# Designing a 64-residue minibinder against a bacterial dTTP/UTP pyrophosphatase

The target is the dTTP/UTP pyrophosphatase of a BD1-7 clade bacterium, an enzyme that cleaves pyrophosphate from certain nucleotides.

Target sequence: MLNIVLASASPRRLALLKQLGIDASVNVVDIDETPLRSEAAQDYVLRLAAEKSLAGSQQVNASDWVIGADTCICIDDSIIGKPDDYPHAQAIWQRLSGGWHQVCTAVAMTHQQRTQTLINVNHVCFDTINEEQMRAYWETGEPADKAGGYAIQGLAAAWIQEIRGSYTGIMGLPLFETRQLLIAAGYKTQL

The site combines a helical stretch (Gln42 to Gln58), a strand (Arg114 to Ile119) and nearby loops (Ile31 to Glu39, plus Gln113). It offers greasy patches around Leu36, Leu46 and Leu54, with acidic Asp43 and Glu51 and basic Arg47 and Arg114 among them.

Starting binder: NDPYSAIAFAIGPNIYIFFIQEGDKYSMKIVEKDKDKEPESYERDITKEEMEEEIKEVEEELSQ

Structure prediction before any mutation:
Amino acid sequence: MLNIVLASASPRRLALLKQLGIDASVNVVDIDETPLRSEAAQDYVLRLAAEKSLAGSQQVNASDWVIGADTCICIDDSIIGKPDDYPHAQAIWQRLSGGWHQVCTAVAMTHQQRTQTLINVNHVCFDTINEEQMRAYWETGEPADKAGGYAIQGLAAAWIQEIRGSYTGIMGLPLFETRQLLIAAGYKTQL
Amino acid sequence: NDPYSAIAFAIGPNIYIFFIQEGDKYSMKIVEKDKDKEPESYERDITKEEMEEEIKEVEEELSQ
Repeated sequence: MLNIVLASASPRRLALLKQLGIDASVNVVDIDETPLRSEAAQDYVLRLAAEKSLAGSQQVNASDWVIGADTCICIDDSIIGKPDDYPHAQAIWQRLSGGWHQVCTAVAMTHQQRTQTLINVNHVCFDTINEEQMRAYWETGEPADKAGGYAIQGLAAAWIQEIRGSYTGIMGLPLFETRQLLIAAGYKTQL
Repeated sequence: NDPYSAIAFAIGPNIYIFFIQEGDKYSMKIVEKDKDKEPESYERDITKEEMEEEIKEVEEELSQ
């Protein structure tokens, strides 16, 4: 019997695991999320997902399966973080406005000190966004804790012209890759 | 559509080793996160055979 632990505070990731029929317990960890010098966005998320999974595994039983994940948004190899305040969010959205950006999510699973990590890379195209729209969106509160200052499943969906890749990967836990890790671990998923 | 994946281990309190596959390329990265200084890393290309051997060695060391 597999006991699955999610090393993430994200309600979206927990909900996405429930879509696979998994009732994970939650064990949030704090790790140093400082990027390495000249670290590419894909390398960054892969490393952080693995580190969160490994860190979480050290706080639970060795027989437990620990899932870690990390998501980042980037333009031209520049990682786009979470907004601190409205001016920061506005600067982010000005860069996203009218163009394509990448959404990279890595998922990692640790069991008995060994971690396997997979990465999911997506592309999202925004419509042109004006300042009135940016201010209105900030005032909803939705952007405050989101990489890139937006959520695909929320109000900003109206700004998205096109996505290429995994819908669940953009939401923060790519179910295709997560399923692969679970199957490799001998977990029987519903589909 | 090249795979991009990693196998990782914690080999010390703040030291991680990553065995990375990107398509047909394999590499090993060691990341040390110590004290108040910037994280340091070392990375080099390796062969698939080297990766398999290094993984076994790490697993043996961790299993005691």

The binder's first strand paired with the target's strand: Ala6 and Ala8 made backbone hydrogen bonds to Thr117 and Thr115. Around it, Tyr4 covered Leu46 and Ile119, Phe9 lay on Arg114, Tyr16 on Glu51 and Leu54, and Phe18 on Arg47. Val31 and Pro39 covered Leu36, Lys33 paired with Glu51, and Glu59 with Arg114.

All structures and binding outcomes here were computed, not measured. Each variant is compared with the template, meaning the best design so far.

## 1. Phe18→Gln

This change on the binder's second strand was predicted to be strongly deleterious, so the template stayed as it was. Phe18 had rested against the target's Arg47. With Gln18 the model gave no trustworthy placement, so its new contacts can't be read. One likely factor is the loss of the aromatic ring beside Arg47.

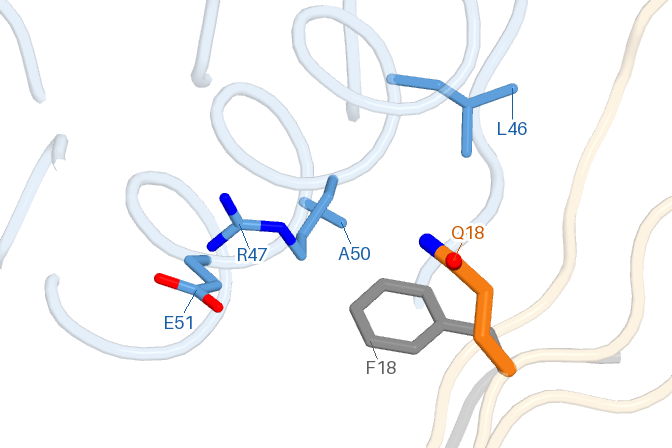
Phe18→Gln in close-up, with the old side chain gray, the new one orange and the target's Leu46, Arg47, Ala50 and Glu51 blue. Dashes in these pictures mark polar contacts in a single prediction; the description keeps to bonds found in a majority of the models.

## 2. Ala6→Glu/Ala8→Phe

Both changes fell on the first strand, and together they made predicted affinity drop steeply; the template was kept. Ala6 had touched the target's Leu46, and both alanines had supplied backbone hydrogen bonds to its strand. No reliable pose came back for the variant. Two much larger side chains may not have fitted so close to the target, though the pair can't say which did more harm.

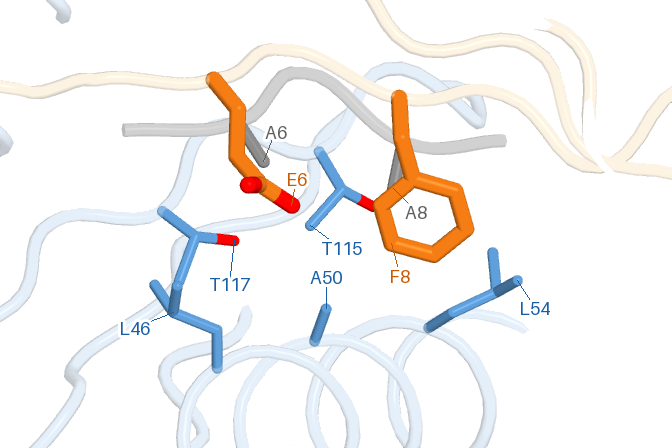
Ala6→Glu and Ala8→Phe beside the target's Leu46, Ala50, Leu54, Thr115 and Thr117.

## 3. Ala6→Val/Phe18→Tyr

The pair was computed to be highly unfavorable, and the template did not change. Yet Val6 kept both the Leu46 contact and the backbone bond to Thr117, while Tyr18 still covered the target's Arg47 and added a hydrogen bond to Glu51. Elsewhere, binder Tyr4 lost Gln42 and Tyr16 lost Glu51. Those losses look too small to explain the size of the fall.

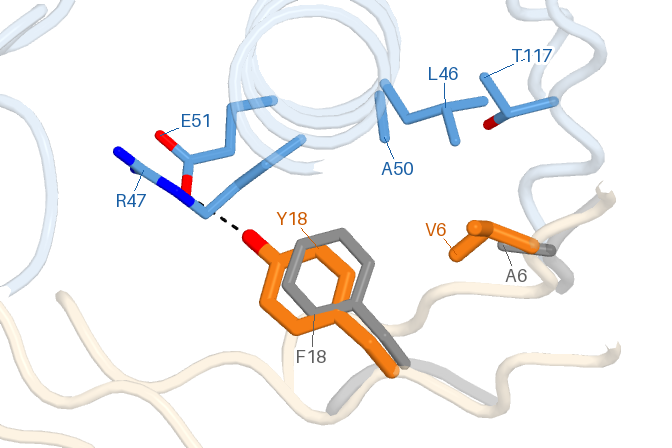
Ala6→Val and Phe18→Tyr with the target's Leu46, Arg47, Ala50, Glu51 and Thr117.

## 4. Phe18→Met/Glu59→Asp

Predicted affinity fell plainly, and the template was retained. Asp59, on the binder's helix, kept the salt bridge to the target's Arg114. Met18 left Arg47 for Asp43 and Leu46, and the whole binder shifted. Ala8 now bonded to Thr117 rather than Thr115, while Tyr4 lost its hydrogen bond to Asp43 and its hold on Leu46. Flexible, non-aromatic Met may have been a poor stand-in for Phe beside Arg47, but the two changes were not separated.

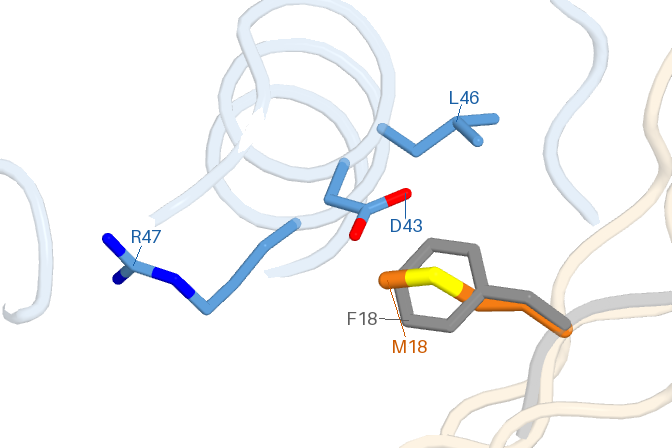
Phe18→Met, with the old binder laid onto the new pose, near the target's Asp43, Leu46 and Arg47.

## 5. Ala6→Gly/Phe18→Tyr

This combination was also predicted to be severely deleterious, leaving the template in place. Gly6 has no side chain to offer the target's Leu46, which may have contributed. The modelled pose was too uncertain to show what either residue did, and Tyr18 again arrived with a partner, so its own effect stayed hidden.

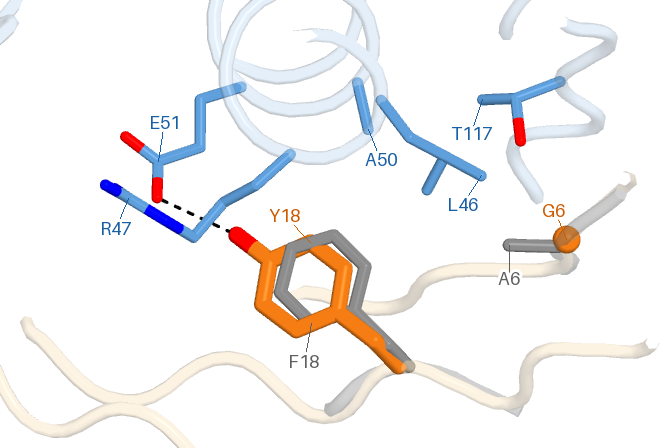
Ala6→Gly and Phe18→Tyr around the target's Leu46, Arg47, Ala50, Glu51 and Thr117.

## 6. Lys33→Ala/Pro39→Met

The two loop changes were computed to be unfavorable, and the template carried on. Lys33 had formed a salt bridge with the target's Glu51 and a hydrogen bond to the backbone of Asp32, despite sitting near like-charged Arg47. Ala33 touched nothing steadily. Met39 still covered Thr34 and Leu36, as Pro39 had. The lost charge at position 33 is therefore the likelier cause, though this is not proven.

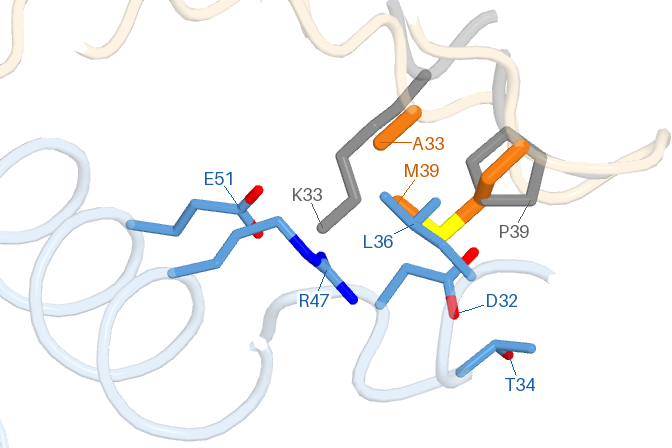
Lys33→Ala and Pro39→Met near the target's Asp32, Thr34, Leu36, Arg47 and Glu51.

## 7. Tyr16→Phe/Val31→Ala

Predicted affinity collapsed with this pair, and the template was not replaced. Tyr16 had covered the target's Glu51 and Leu54, and Val31 had covered Leu36. The model did not settle on a dependable pose, so neither new contact can be judged. Ala31 offers less greasy surface for Leu36, which is one possible reason.

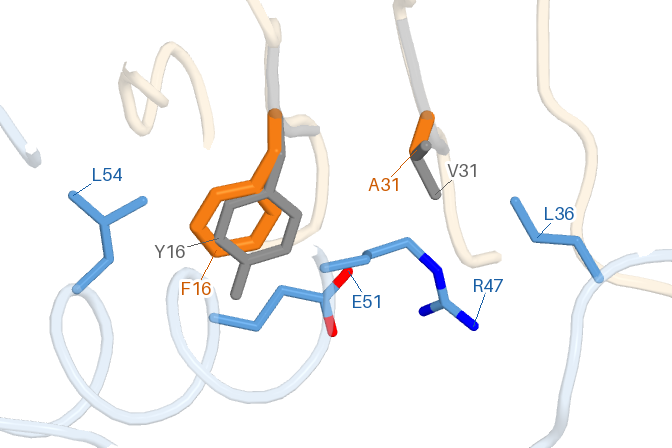
Tyr16→Phe and Val31→Ala, with the variant laid onto the earlier design's pose, near the target's Leu36, Arg47, Glu51 and Leu54.

## 8. Tyr4→Lys

Here a single change on the first strand was predicted to be beneficial, and the variant became the new template. Tyr4 had covered the target's Gln42, Leu46 and Ile119 and hydrogen-bonded to Asp43. Lys4 gave up that packing for a salt bridge with Asp43. A positive charge probably suits this acidic neighbor better than a neutral ring.

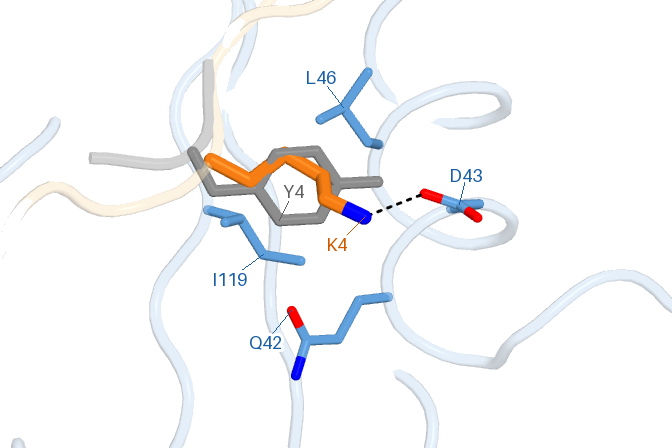
Tyr4→Lys with the target's Gln42, Asp43, Leu46 and Ile119.

## 9. Lys4→Trp

At the same position, Trp was computed to be very unfavorable, so the template kept Lys4. Trp4 packed against the target's Asp43, Leu46 and Ile119, gaining greasy contact but losing the salt bridge. Trp carries no charge to answer Asp43, and the extra surface apparently did not make up for that.

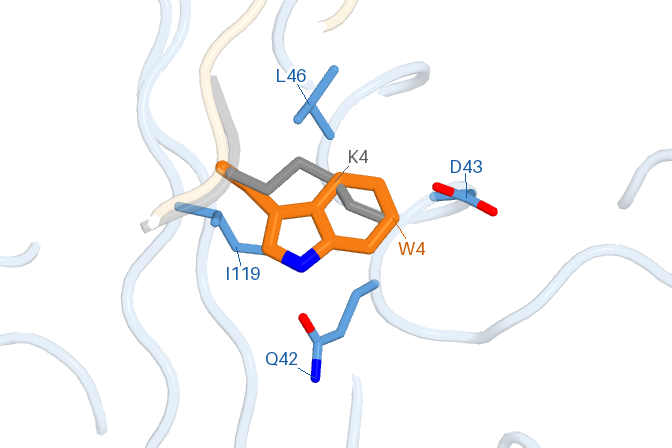
Lys4→Trp with the target's Gln42, Asp43, Leu46 and Ile119.

## 10. Tyr16→Phe

On its own, this change was predicted to be neutral, and the template was left alone. Phe16 covered the target's Glu51 and Leu54 just as Tyr16 had; the only recorded loss was binder Lys33's packing on Asp32. The ring seems to matter here more than the hydroxyl.

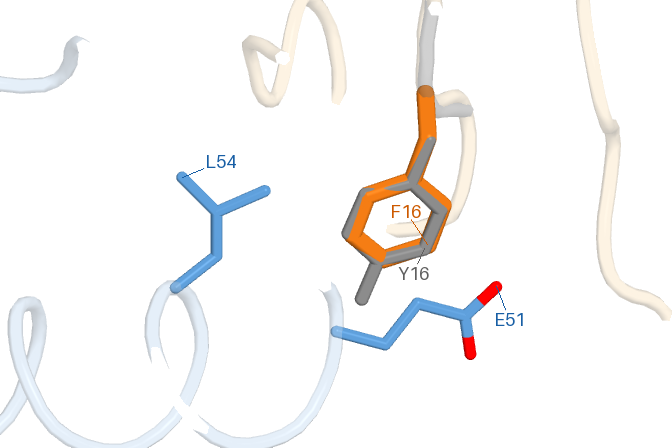
Tyr16→Phe with the target's Glu51 and Leu54.

## 11. Lys29→His/Pro39→Met

This pair lowered predicted affinity plainly, and the template stood. Lys29, on the third strand, had only brushed the target's Leu36, Glu39 and Asp43; His29 made no steady contact. Met39 again held Thr34 and Leu36, while the binder's Glu38 lost its salt bridge to Arg37. Losing a dependable positive charge near Glu39 and Asp43 may have hurt, but Met39 can't be cleared of blame.

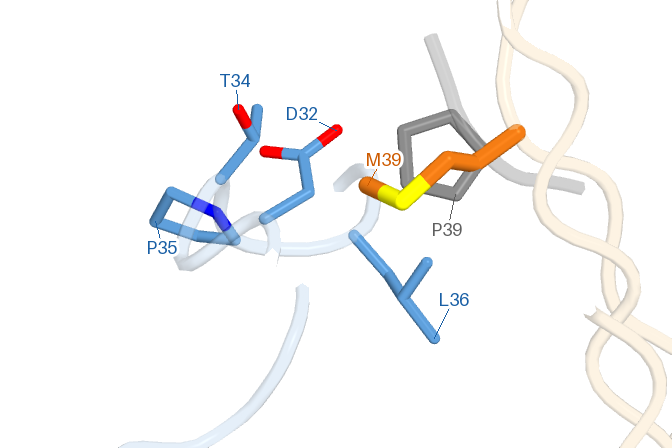
Pro39→Met with the target's Asp32, Thr34, Pro35 and Leu36.

## 12. Ala10→Lys/Glu38→Asp

Taken together, these were computed to make almost no difference, and the template remained. Lys10, at the end of the first strand, packed against the target's Gln58, where Ala10 had made only faint contact. Asp38, one carbon shorter than Glu, lost the salt bridge to Arg37. A small gain and a small loss may have cancelled out.

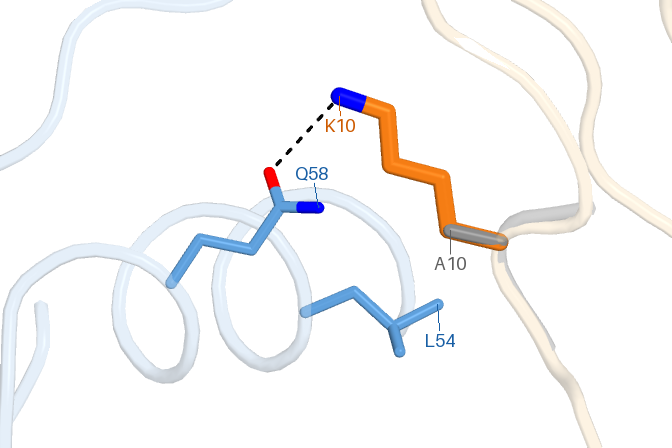
Ala10→Lys with the target's Leu54 and Gln58.

## 13. Phe9→Leu

The swap was predicted to be strongly deleterious, so Phe9 stayed in the template. Leu9 still touched the target's Arg114, but binder Glu38 lost its salt bridge to Arg37 and Leu62 its contact with Gln113. Leu has no aromatic ring to lay against the charged arginine, a plausible reason for the drop.

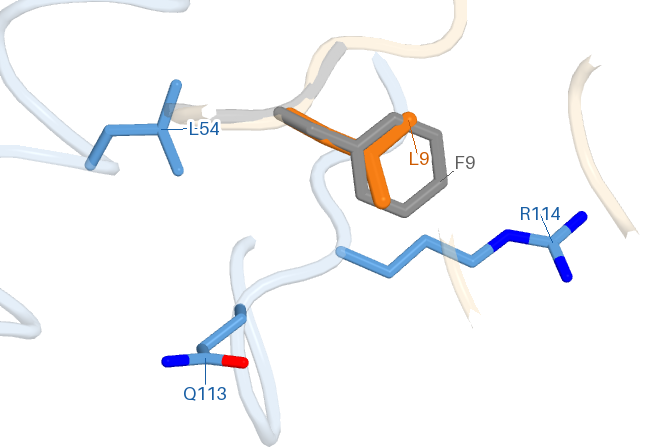
Phe9→Leu with the target's Leu54, Gln113 and Arg114.

## 14. Ala8→Phe

Tested alone, Phe8 sent predicted affinity down sharply, and the template was unchanged. It kept the backbone bond to the target's Thr115 and packed on Ala50, Glu51, Leu54 and Thr115. Binder Tyr16, however, lost both Glu51 and Leu54. The bulky newcomer probably displaced a ring that already filled this space.

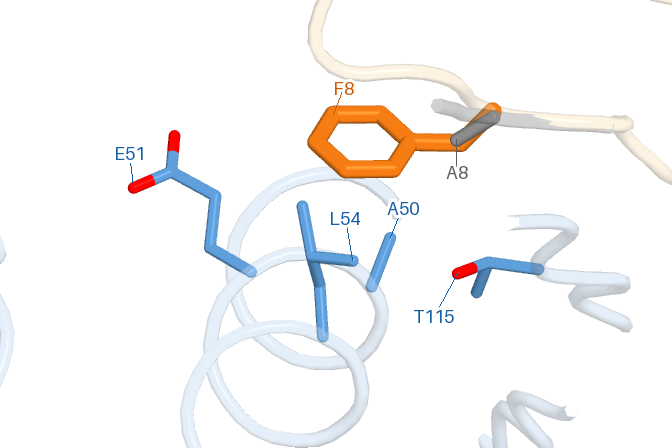
Ala8→Phe with the target's Ala50, Glu51, Leu54 and Thr115.

## 15. Glu38→Lys/Glu59→Lys

This double charge reversal was computed to be extremely unfavorable, and the template was kept. Glu38 had paired with the target's Arg37 and Glu59 with its Arg114. Both salt bridges vanished, leaving Lys38 and Lys59 with only glancing contacts. Placing positive charges near arginines would be expected to repel, though the share of each change is unknown.

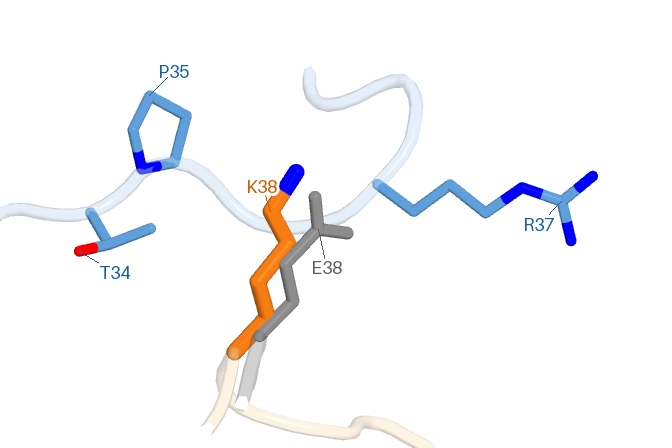
Glu38→Lys with the target's Thr34, Pro35 and Arg37.

## 16. Ala8→Ser/Phe18→His

Predicted affinity rose plainly with this pair, which was carried forward as the new template. Ser8 preserved the backbone bond to the target's Thr115. His18 stayed on Arg47 and added packing and a hydrogen bond to Glu51, while binder Ile20 gained Leu46. Lys33's packing on Asp32 and Glu38's salt bridge to Arg37 were lost. A ring that is also polar may suit this charged spot, but the gain belongs to the pair.

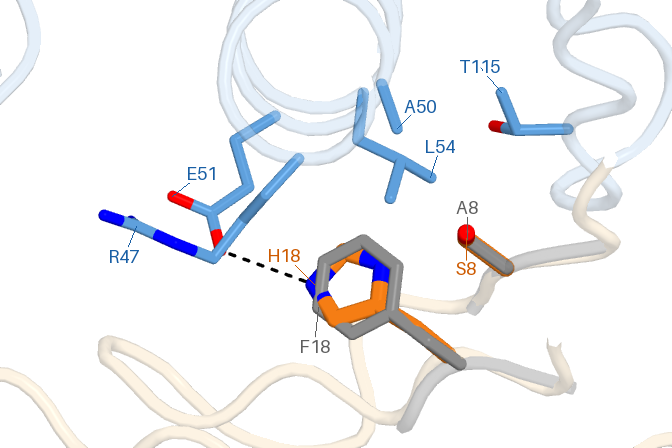
Ala8→Ser and Phe18→His with the target's Arg47, Ala50, Glu51, Leu54 and Thr115.

## 17. Ala10→Arg/Glu22→Arg

The two arginines were together predicted to be beneficial, and the variant became the template. Arg10 packed on the target's Gln58 and hydrogen-bonded to it. Arg22, replacing a glutamate with no steady contact, formed a salt bridge with Asp43. Lys4 lost its own bridge to Asp43, while binder Asp2 and Pro3 gained Gln42, and Pro3 also Asp43. Exchanging a negative charge for a positive one near Asp43 probably helped; the separate contributions are unknown.

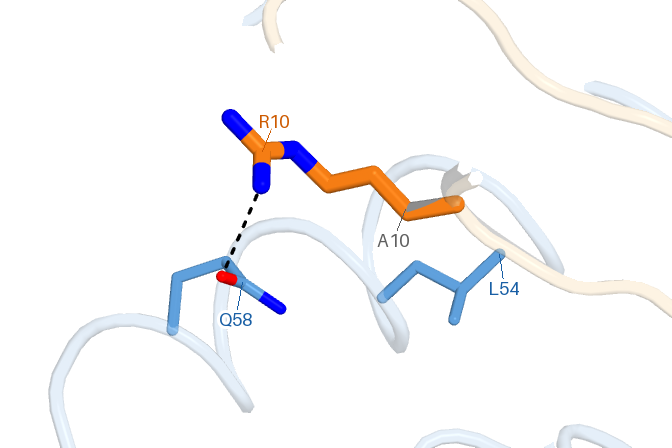
Ala10→Arg with the target's Leu54 and Gln58.

## 18. Lys4→Leu/Phe9→Leu

This pair was computed to be unfavorable, and the template held. Lys4 had by now only a backbone hydrogen bond to the target's Ile119. Leu4 packed on Gln42, Leu46 and Ile119, but Asp2 and Pro3 lost their contacts. Leu9 merely grazed Arg114, and the helix's Leu62 gained a backbone hydrogen bond to Gln113. Loss of the aromatic ring at position 9 is a likely contributor, as it was when that change stood alone.

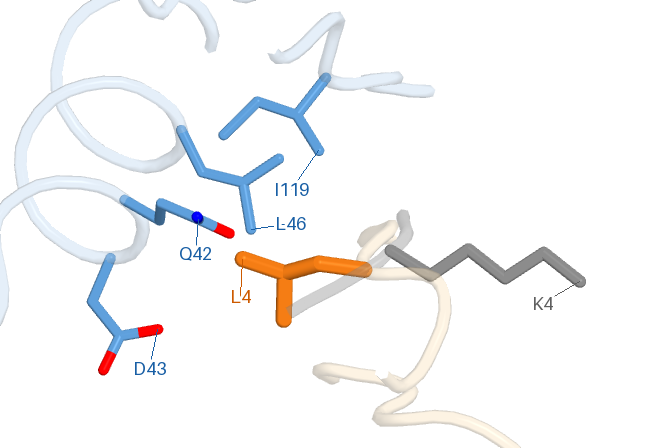
Lys4→Leu with the target's Gln42, Asp43, Leu46 and Ile119.

## The final design

The best design was the variant with Arg10 and Arg22. It combined Tyr4→Lys/Ala8→Ser/Ala10→Arg/Phe18→His/Glu22→Arg, and its predicted affinity was far above the starting binder's.

Final binder: NDPKSAISFRIGPNIYIHFIQRGDKYSMKIVEKDKDKEPESYERDITKEEMEEEIKEVEEELSQ

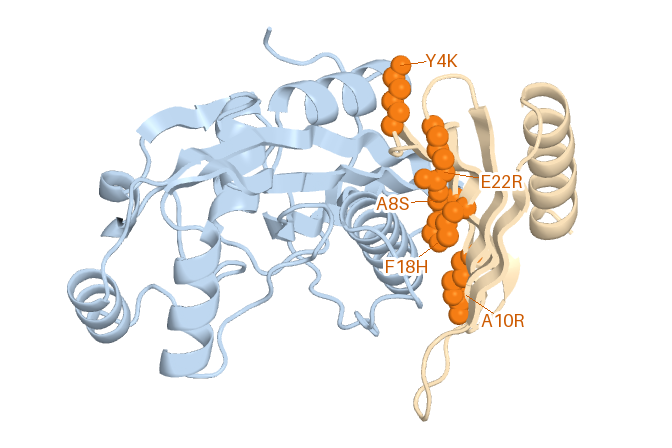
The whole final complex, with the target pale blue, the binder pale orange and the side chains that differ from the start shown as orange spheres.

## What this target wants from a binder

The predictions favor a first strand that pairs with the target's strand through positions 6 and 8 and carries small side chains there. Phe8 failed alone; Ser8 was accepted within a successful pair. Every change at Ala6 did badly, but always with a partner.

Position 9 wants an aromatic ring over Arg114, and position 16 a ring over Glu51 and Leu54, where Phe and Tyr were equivalent. At position 18, His beside Arg47 and Glu51 did best, though only tested with Ser8; Gln failed alone, and Tyr and Met failed in company.

Near Asp43, positive charge is favored: Lys at position 4 and, less certainly, Arg at 22. Greasy contact at position 4 did not replace it. Arg10 looks useful for reaching Gln58. Lys33, opposite Glu51, and Glu59, opposite Arg114, seem worth keeping, as do Val31 and Pro39 around Leu36, although none of these was tested alone.

Above all, avoid bulk at position 8, loss of the ring at 9, and positive charges placed against the target's arginines without an acidic partner nearby.